User: How can a nanobody grip a site where exposed hydrophobic side chains lie among charged residues and backbone groups that need polar partners? The target is a MoaD/ThiS family protein from Litoribacter.

Target sequence: MKIMAFGVIAEKLGQAELKIEQPQNISELRETLLNTYPQLASLKFTIALNKQVVSEDKAIGPDDEVALLPPFSGG

Starting nanobody: QVKLEESGGGLVQAGGSLRLSCAASERILSNSEMAWFRQAPGAEREFVAVISWSSGRAYYADSVKGRFTISRDNAKVTVYLQMNNLKREDTAVYFCAVFEFVRDGYTPSIIDYWGQGTQVTVSS

Backbone model:
Amino acid sequence: MKIMAFGVIAEKLGQAELKIEQPQNISELRETLLNTYPQLASLKFTIALNKQVVSEDKAIGPDDEVALLPPFSGG
Amino acid sequence: QVKLEESGGGLVQAGGSLRLSCAASERILSNSEMAWFRQAPGAEREFVAVISWSSGRAYYADSVKGRFTISRDNAKVTVYLQMNNLKREDTAVYFCAVFEFVRDGYTPSIIDYWGQGTQVTVSS
Repeated sequence: MKIMAFGVIAEKLGQAELKIEQPQNISELRETLLNTYPQLASLKFTIALNKQVVSEDKAIGPDDEVALLPPFSGG
Repeated sequence: QVKLEESGGGLVQAGGSLRLSCAASERILSNSEMAWFRQAPGAEREFVAVISWSSGRAYYADSVKGRFTISRDNAKVTVYLQMNNLKREDTAVYFCAVFEFVRDGYTPSIIDYWGQGTQVTVSS
């Protein structure tokens, strides 16, 4: 699964495109991301599933899109 | 709706240079990011470069670092890709993209806009 990272996330990682093993849900996605890219442990980030920010532990399929965003603040 | 128009593609010899442009039809949000992607025949679309609209900070795929430079002109609402020392593996259709990060209501979202693509062909 390819994932786009935006803003300070891409800045910290030095890359805007990440590759991970296909996760089954948001919890597994977070675990896999932190195992593959340990630098993320020091960052706050938000997950967008199919262009919508999610907080629930939703299932993820092979055709789903995932992006990492900086946390939204104000405005 | 933001519409994107790429230009500057064409046929170039290996080692040569091209400059791609992507003009947006209207102003974009200041927190937007503008990017170039490319797709070679039979391959998946791949990331090339991205620039923050507000800060001008840029990031590149490893395969193009040191050879390609992304830049923007806020007044013309245009992003550029300067491609130097072109190689045969750079042959692809290049797509411009804009990512707008929207907080409408309480569920933030991404709105993405894509151009139609411009062909770059690098001959040996």

Advisor: It has to cover the greasy surface while satisfying the polar groups around it. In the starting design, CDR3 lies over target F6 and L69 and pairs with the backbone at K51 and V53. CDR1 reaches the target's F6–G7 loop, CDR2 meets the helix at A10 and E11, and the framework touches K2, M4, A16 and E17. Numbering is sequential along each chain, without an antibody scheme. All structures and outcomes here are computed predictions, untested by experiment.

User: What does F99Q in the binder's CDR3 do?

Advisor: The mutant is predicted to bind more weakly than the starting design. F99 rests against target F6, and with glutamine no reliable binding arrangement emerges. A polar amide is probably a poor substitute for that ring contact.

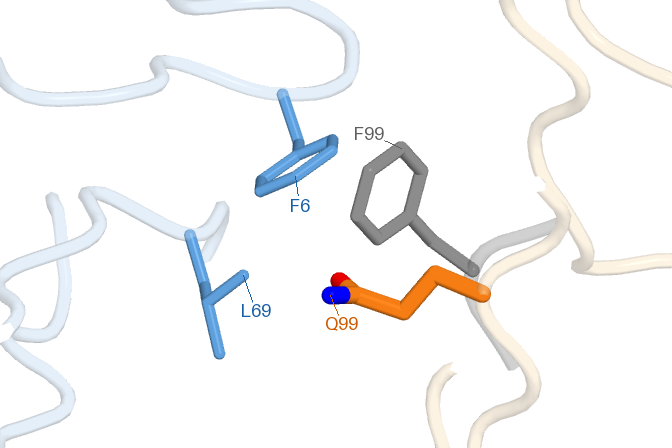
F99Q overlaid on the earlier pose near target F6 and L69, with the old side chain gray, the new one orange and target residues blue. In every panel, a dashed line is a polar contact in that particular model; some don't hold up in repeat predictions, and the text doesn't count them.

User: And E33H, in CDR1?

Advisor: The modelled interaction gets much weaker. E33 touches target F6 and hydrogen bonds to the G7 backbone, whereas the histidine mutant cannot be placed with confidence. Histidine may lack the carboxylate's reach and bonding geometry.

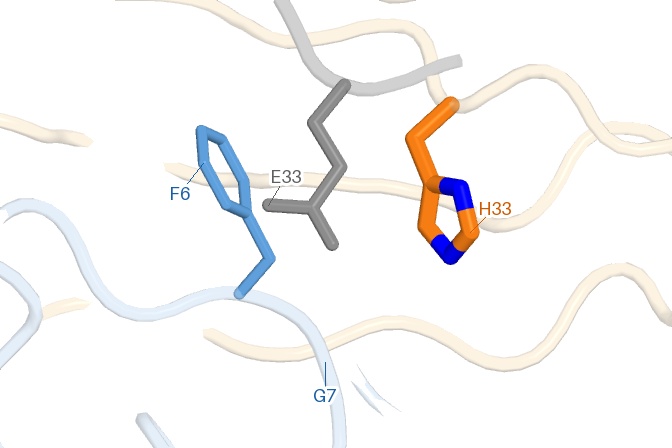
E33H beside target F6 and G7.

User: What about F99H?

Advisor: It is predicted to be deleterious. The docking becomes uncertain, so new contacts cannot be described, but a smaller, more polar ring seems to suit target F6 less well.

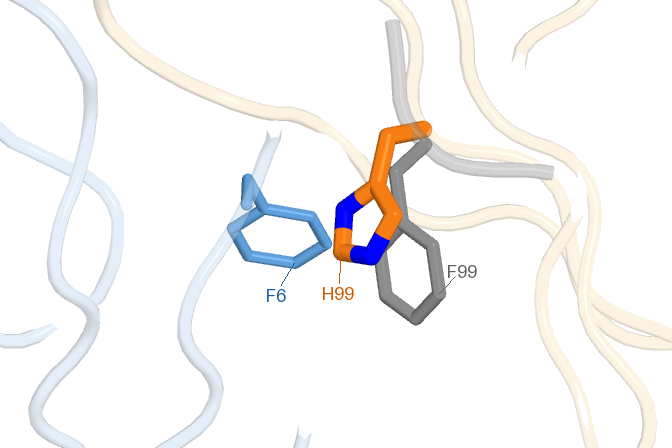
F99H overlaid on the earlier pose, with target F6.

User: How does a larger ring, F99W, fare?

Advisor: Predicted binding is weaker here too, again with no dependable pose. Aromatic character alone appears insufficient beside target F6, and size or shape may also matter.

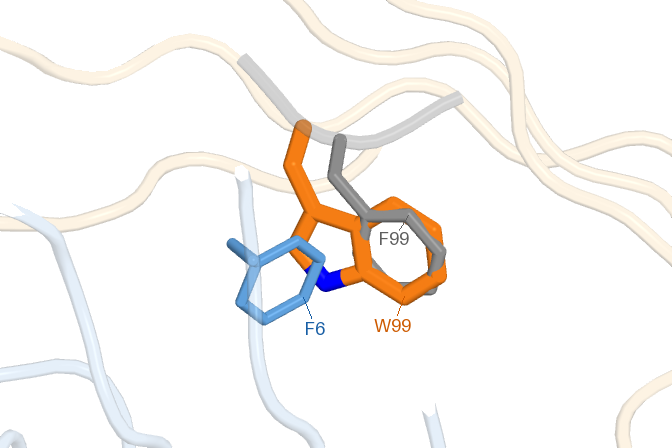
F99W next to target F6.

User: What happens with P108R in CDR3?

Advisor: This mutant is predicted to bind more tightly and becomes the running best. Like proline, arginine pairs with the backbone of target V53 and lies against V53 and F72. Elsewhere, binder F37 loses contact with target M4. These contacts do not explain the gain.

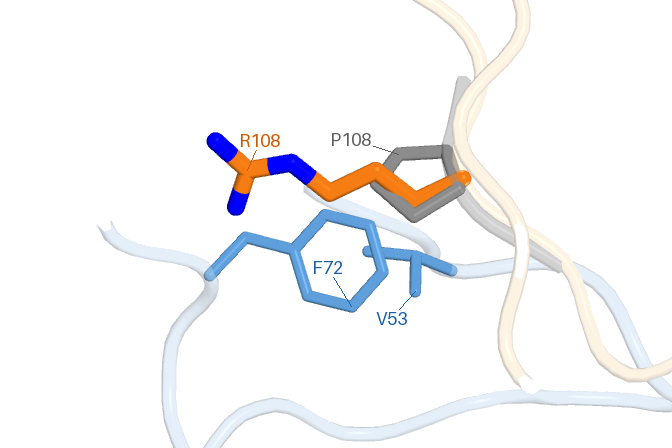
P108R with target V53 and F72.

User: And adding T107V next door?

Advisor: It is predicted to stabilize the complex, so the running best now carries T107V/P108R. Threonine has no lasting target contact, while valine settles against target Q52. Replacing a hydroxyl with a methyl plausibly favors packing along the nonpolar part of that side chain.

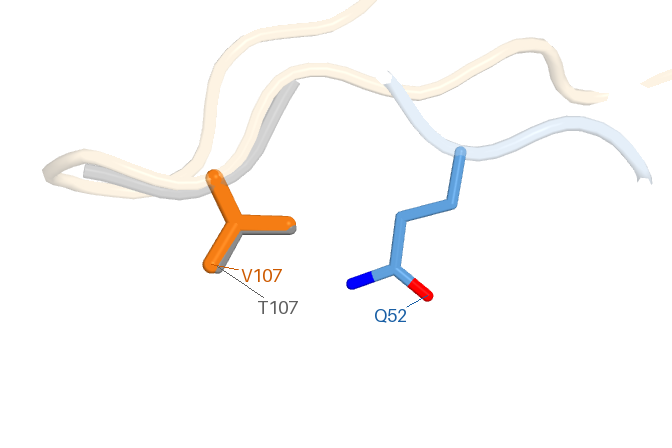
T107V beside target Q52.

User: What does Y59G do in CDR2?

Advisor: The modelled interaction gets weaker. In the running best, tyrosine covers target A10, E11 and G14, and glycine gives up all of that. Binder E44 and the R45 backbone pick up interactions with target K2, apparently too little to offset the lost packing.

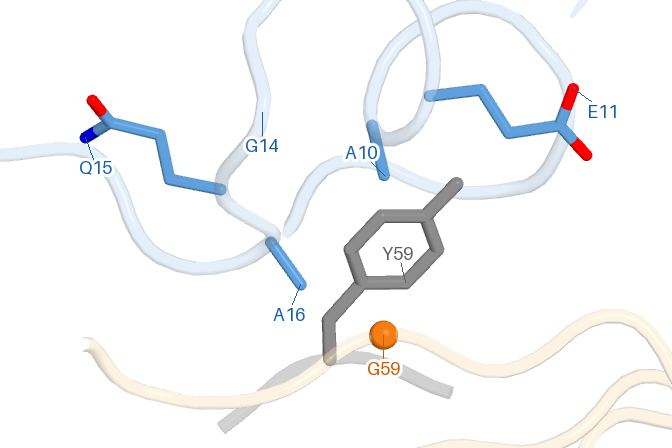
Y59G near target A10, E11 and G14.

User: How about I110W in CDR3?

Advisor: It is predicted to destabilize the complex severely. Isoleucine fits against target K51 and L69. Tryptophan keeps the K51 packing and backbone bond and reaches F6, A48, E65 and A67, but leaves L69, while binder Y59 loses target G14. Its bulk may disturb the fit despite the wider reach.

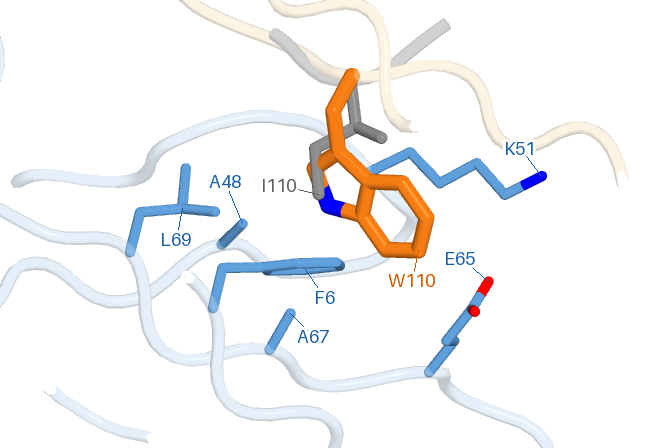
I110W among target F6, A48, K51, E65, A67 and L69.

User: And its neighbor, S109Q?

Advisor: The mutant is predicted to bind more weakly. Serine only grazes target K51 and Q52, whereas glutamine leans on Q52. That added contact offers no clear reason for the loss.

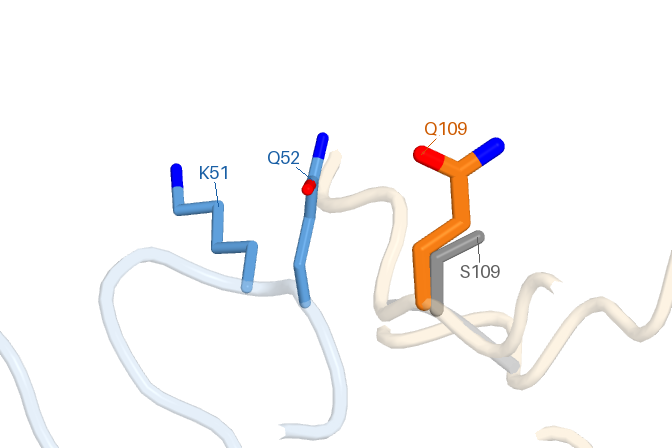
S109Q with target K51 and Q52.

User: What comes of R108S?

Advisor: This mutation is predicted to be deleterious. Serine retains the backbone pairing with target V53 and the contacts with V53 and F72. It loses a hydrogen bond that arginine makes to the target P70 backbone in the running best, although binder R103 gains one to the target S73 backbone. Arginine's long reach as a donor may be useful here.

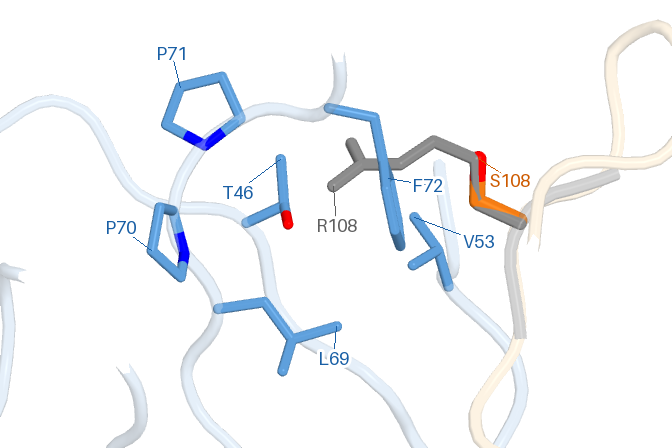
R108S near target V53, P70, P71 and F72.

User: What if F99K introduces a charge?

Advisor: Predicted binding falls sharply, and no trustworthy pose remains. Lysine removes the ring that meets target F6, and burying its charge there would probably be costly.

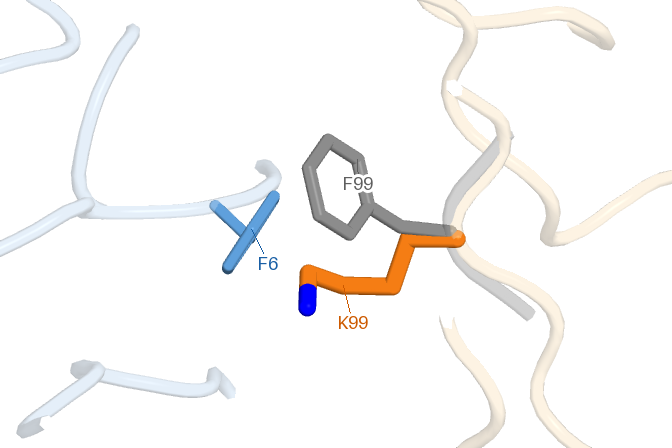
F99K overlaid on the earlier pose, beside target F6.

User: Does A58T in CDR2 change anything?

Advisor: It weakens the modelled interaction. Neither alanine nor threonine consistently touches the target, so the contacts leave this unexplained.

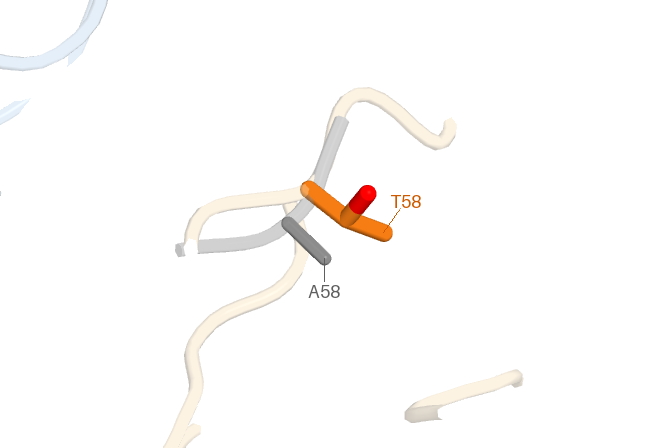
A58T, with no target residue close enough to draw.

User: How does E33Y fare?

Advisor: It is predicted to be strongly deleterious. Tyrosine still meets target F6 and bonds to the G7 backbone, and it adds packing against G7. At target G14, binder Y59 loses contact while binder K65 gains a hydrogen bond to the backbone. Keeping the G7 bond is therefore not enough, which suggests that glutamate's charge or slimmer shape matters.

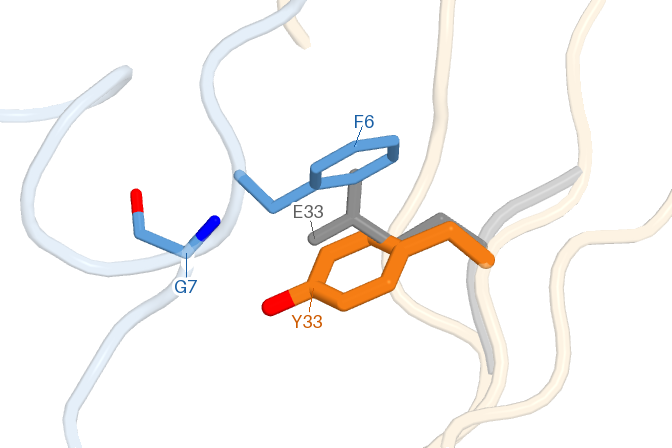
E33Y beside target F6 and G7.

User: What about Y59L?

Advisor: The mutant is predicted to bind much more tightly, and Y59L joins the running best. Leucine keeps target A10 and G14 covered but releases E11. Binder E44 gains a salt bridge to target K2, and the R45 backbone hydrogen bonds to it. Meanwhile, binder R57 stops packing against target E11, and binder R108 against target F72. Since Y59G also gains the K2 interactions, they cannot be the whole explanation. A compact hydrophobic side chain probably allows them while preserving packing beside the helix.

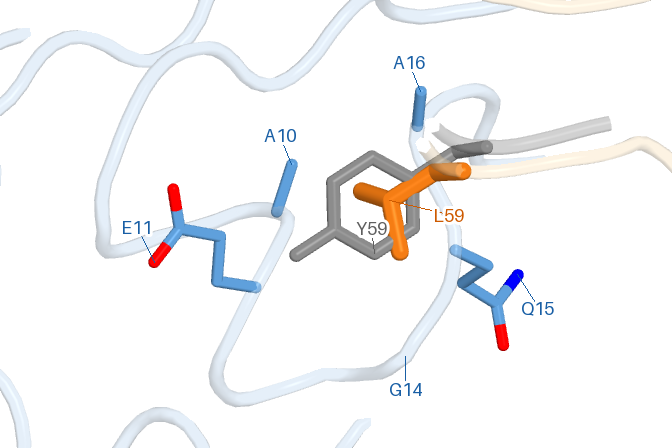
Y59L near target A10, E11 and G14.

User: And L29P in CDR1?

Advisor: It is predicted to be neutral and is not kept. Neither residue has a persistent target contact, and although binder R108 regains target F72, no benefit follows.

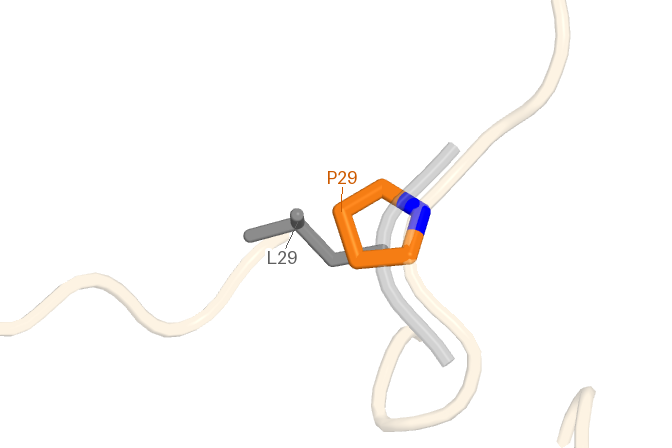
L29P, with no target residue near enough to show.

User: What does E100Q do in CDR3?

Advisor: The modelled interaction is essentially unchanged, so E100 stays. Neither side chain engages the target steadily, which may be why the charge matters little. Binder R108 gains a hydrogen bond to the target P70 backbone without evident effect.

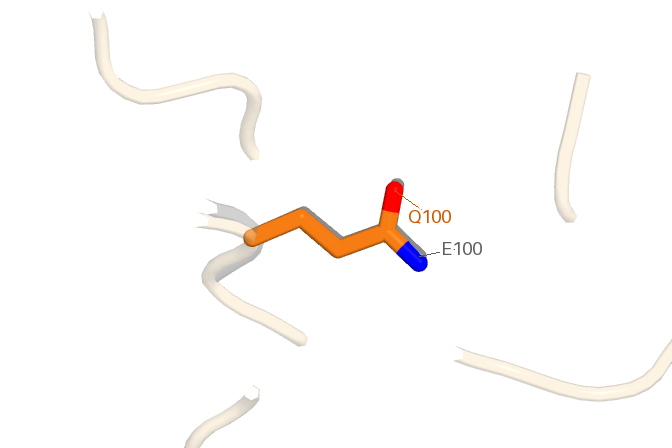
E100Q, with no target residue in drawing range.

User: What happens with E33F?

Advisor: It is predicted to destabilize the complex greatly. Phenylalanine touches target F6 and G7 but cannot make glutamate's hydrogen bond. Binder E44 and R45 also lose their bonds to target K2, while binder R57 regains packing against target E11. Together with histidine and tyrosine, this suggests that rings suit the position poorly.

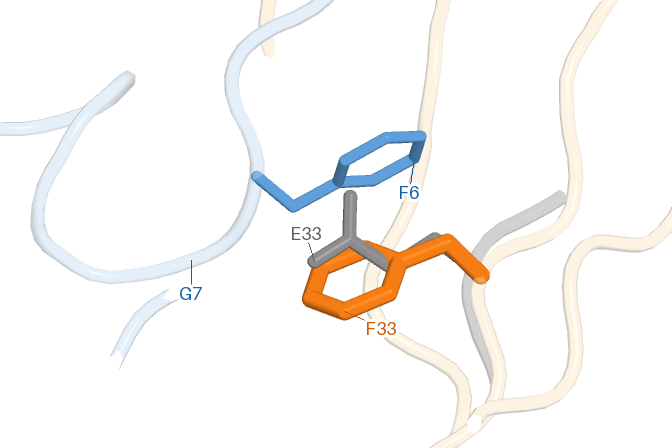
E33F with target F6 and G7.

User: And R108G?

Advisor: Predicted binding gets weaker. Glycine preserves the backbone pairing with target V53 but loses arginine's V53 packing and its hydrogen bond to the target backbone, now at P71. Binder R45 loses its bond to target K2, and binder R103 gains contact with target F72. The side chain seems to contribute beyond the backbone pairing, and glycine may also loosen the loop.

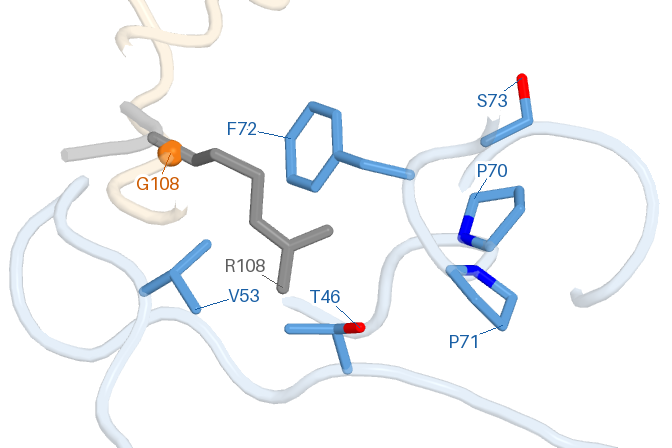
R108G near target V53, P71 and F72.

User: Which design comes out best overall?

Advisor: Y59L/T107V/P108R, which has a confidently modelled interface and is predicted to bind much more tightly than the starting nanobody.

Its sequence: QVKLEESGGGLVQAGGSLRLSCAASERILSNSEMAWFRQAPGAEREFVAVISWSSGRALYADSVKGRFTISRDNAKVTVYLQMNNLKREDTAVYFCAVFEFVRDGYVRSIIDYWGQGTQVTVSS

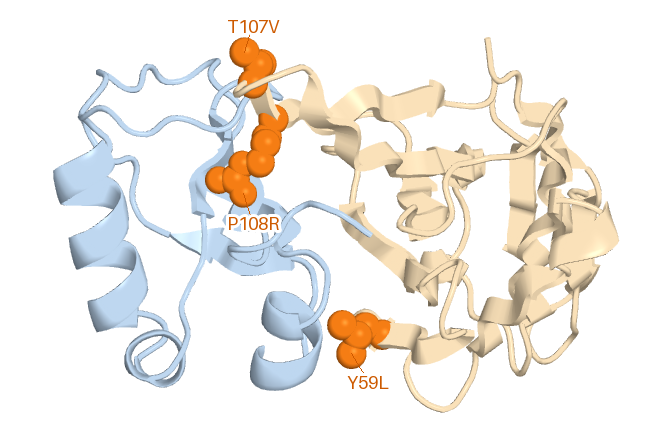
The whole final complex, with the target pale blue, the binder pale orange and the side chains changed by Y59L/T107V/P108R as orange spheres.

User: So what does this target want from a binder?

Advisor: The predictions favor a closely fitted hydrophobic center, with binder F99, F101 and I110 covering target F6 and L69, and glutamate at 33 bonding to the target G7 backbone. Binder positions 108 and 110 pair with the target backbone at V53 and K51. Arginine does best among the residues tried at 108, alongside valine at 107 and serine at 109. At 59, a medium aliphatic side chain is favored against target A10 and G14.

Around these, binder E44, R57 and D112 form salt bridges with target K2, E11 and K51, respectively, and framework F37 and F47 cover target M4. Like F101, these positions are untested by mutation.

The predictions argue against rings at 33, polar or larger replacements for F99, tryptophan at 110, threonine at 58, and stripping away the side chain at 59 or 108.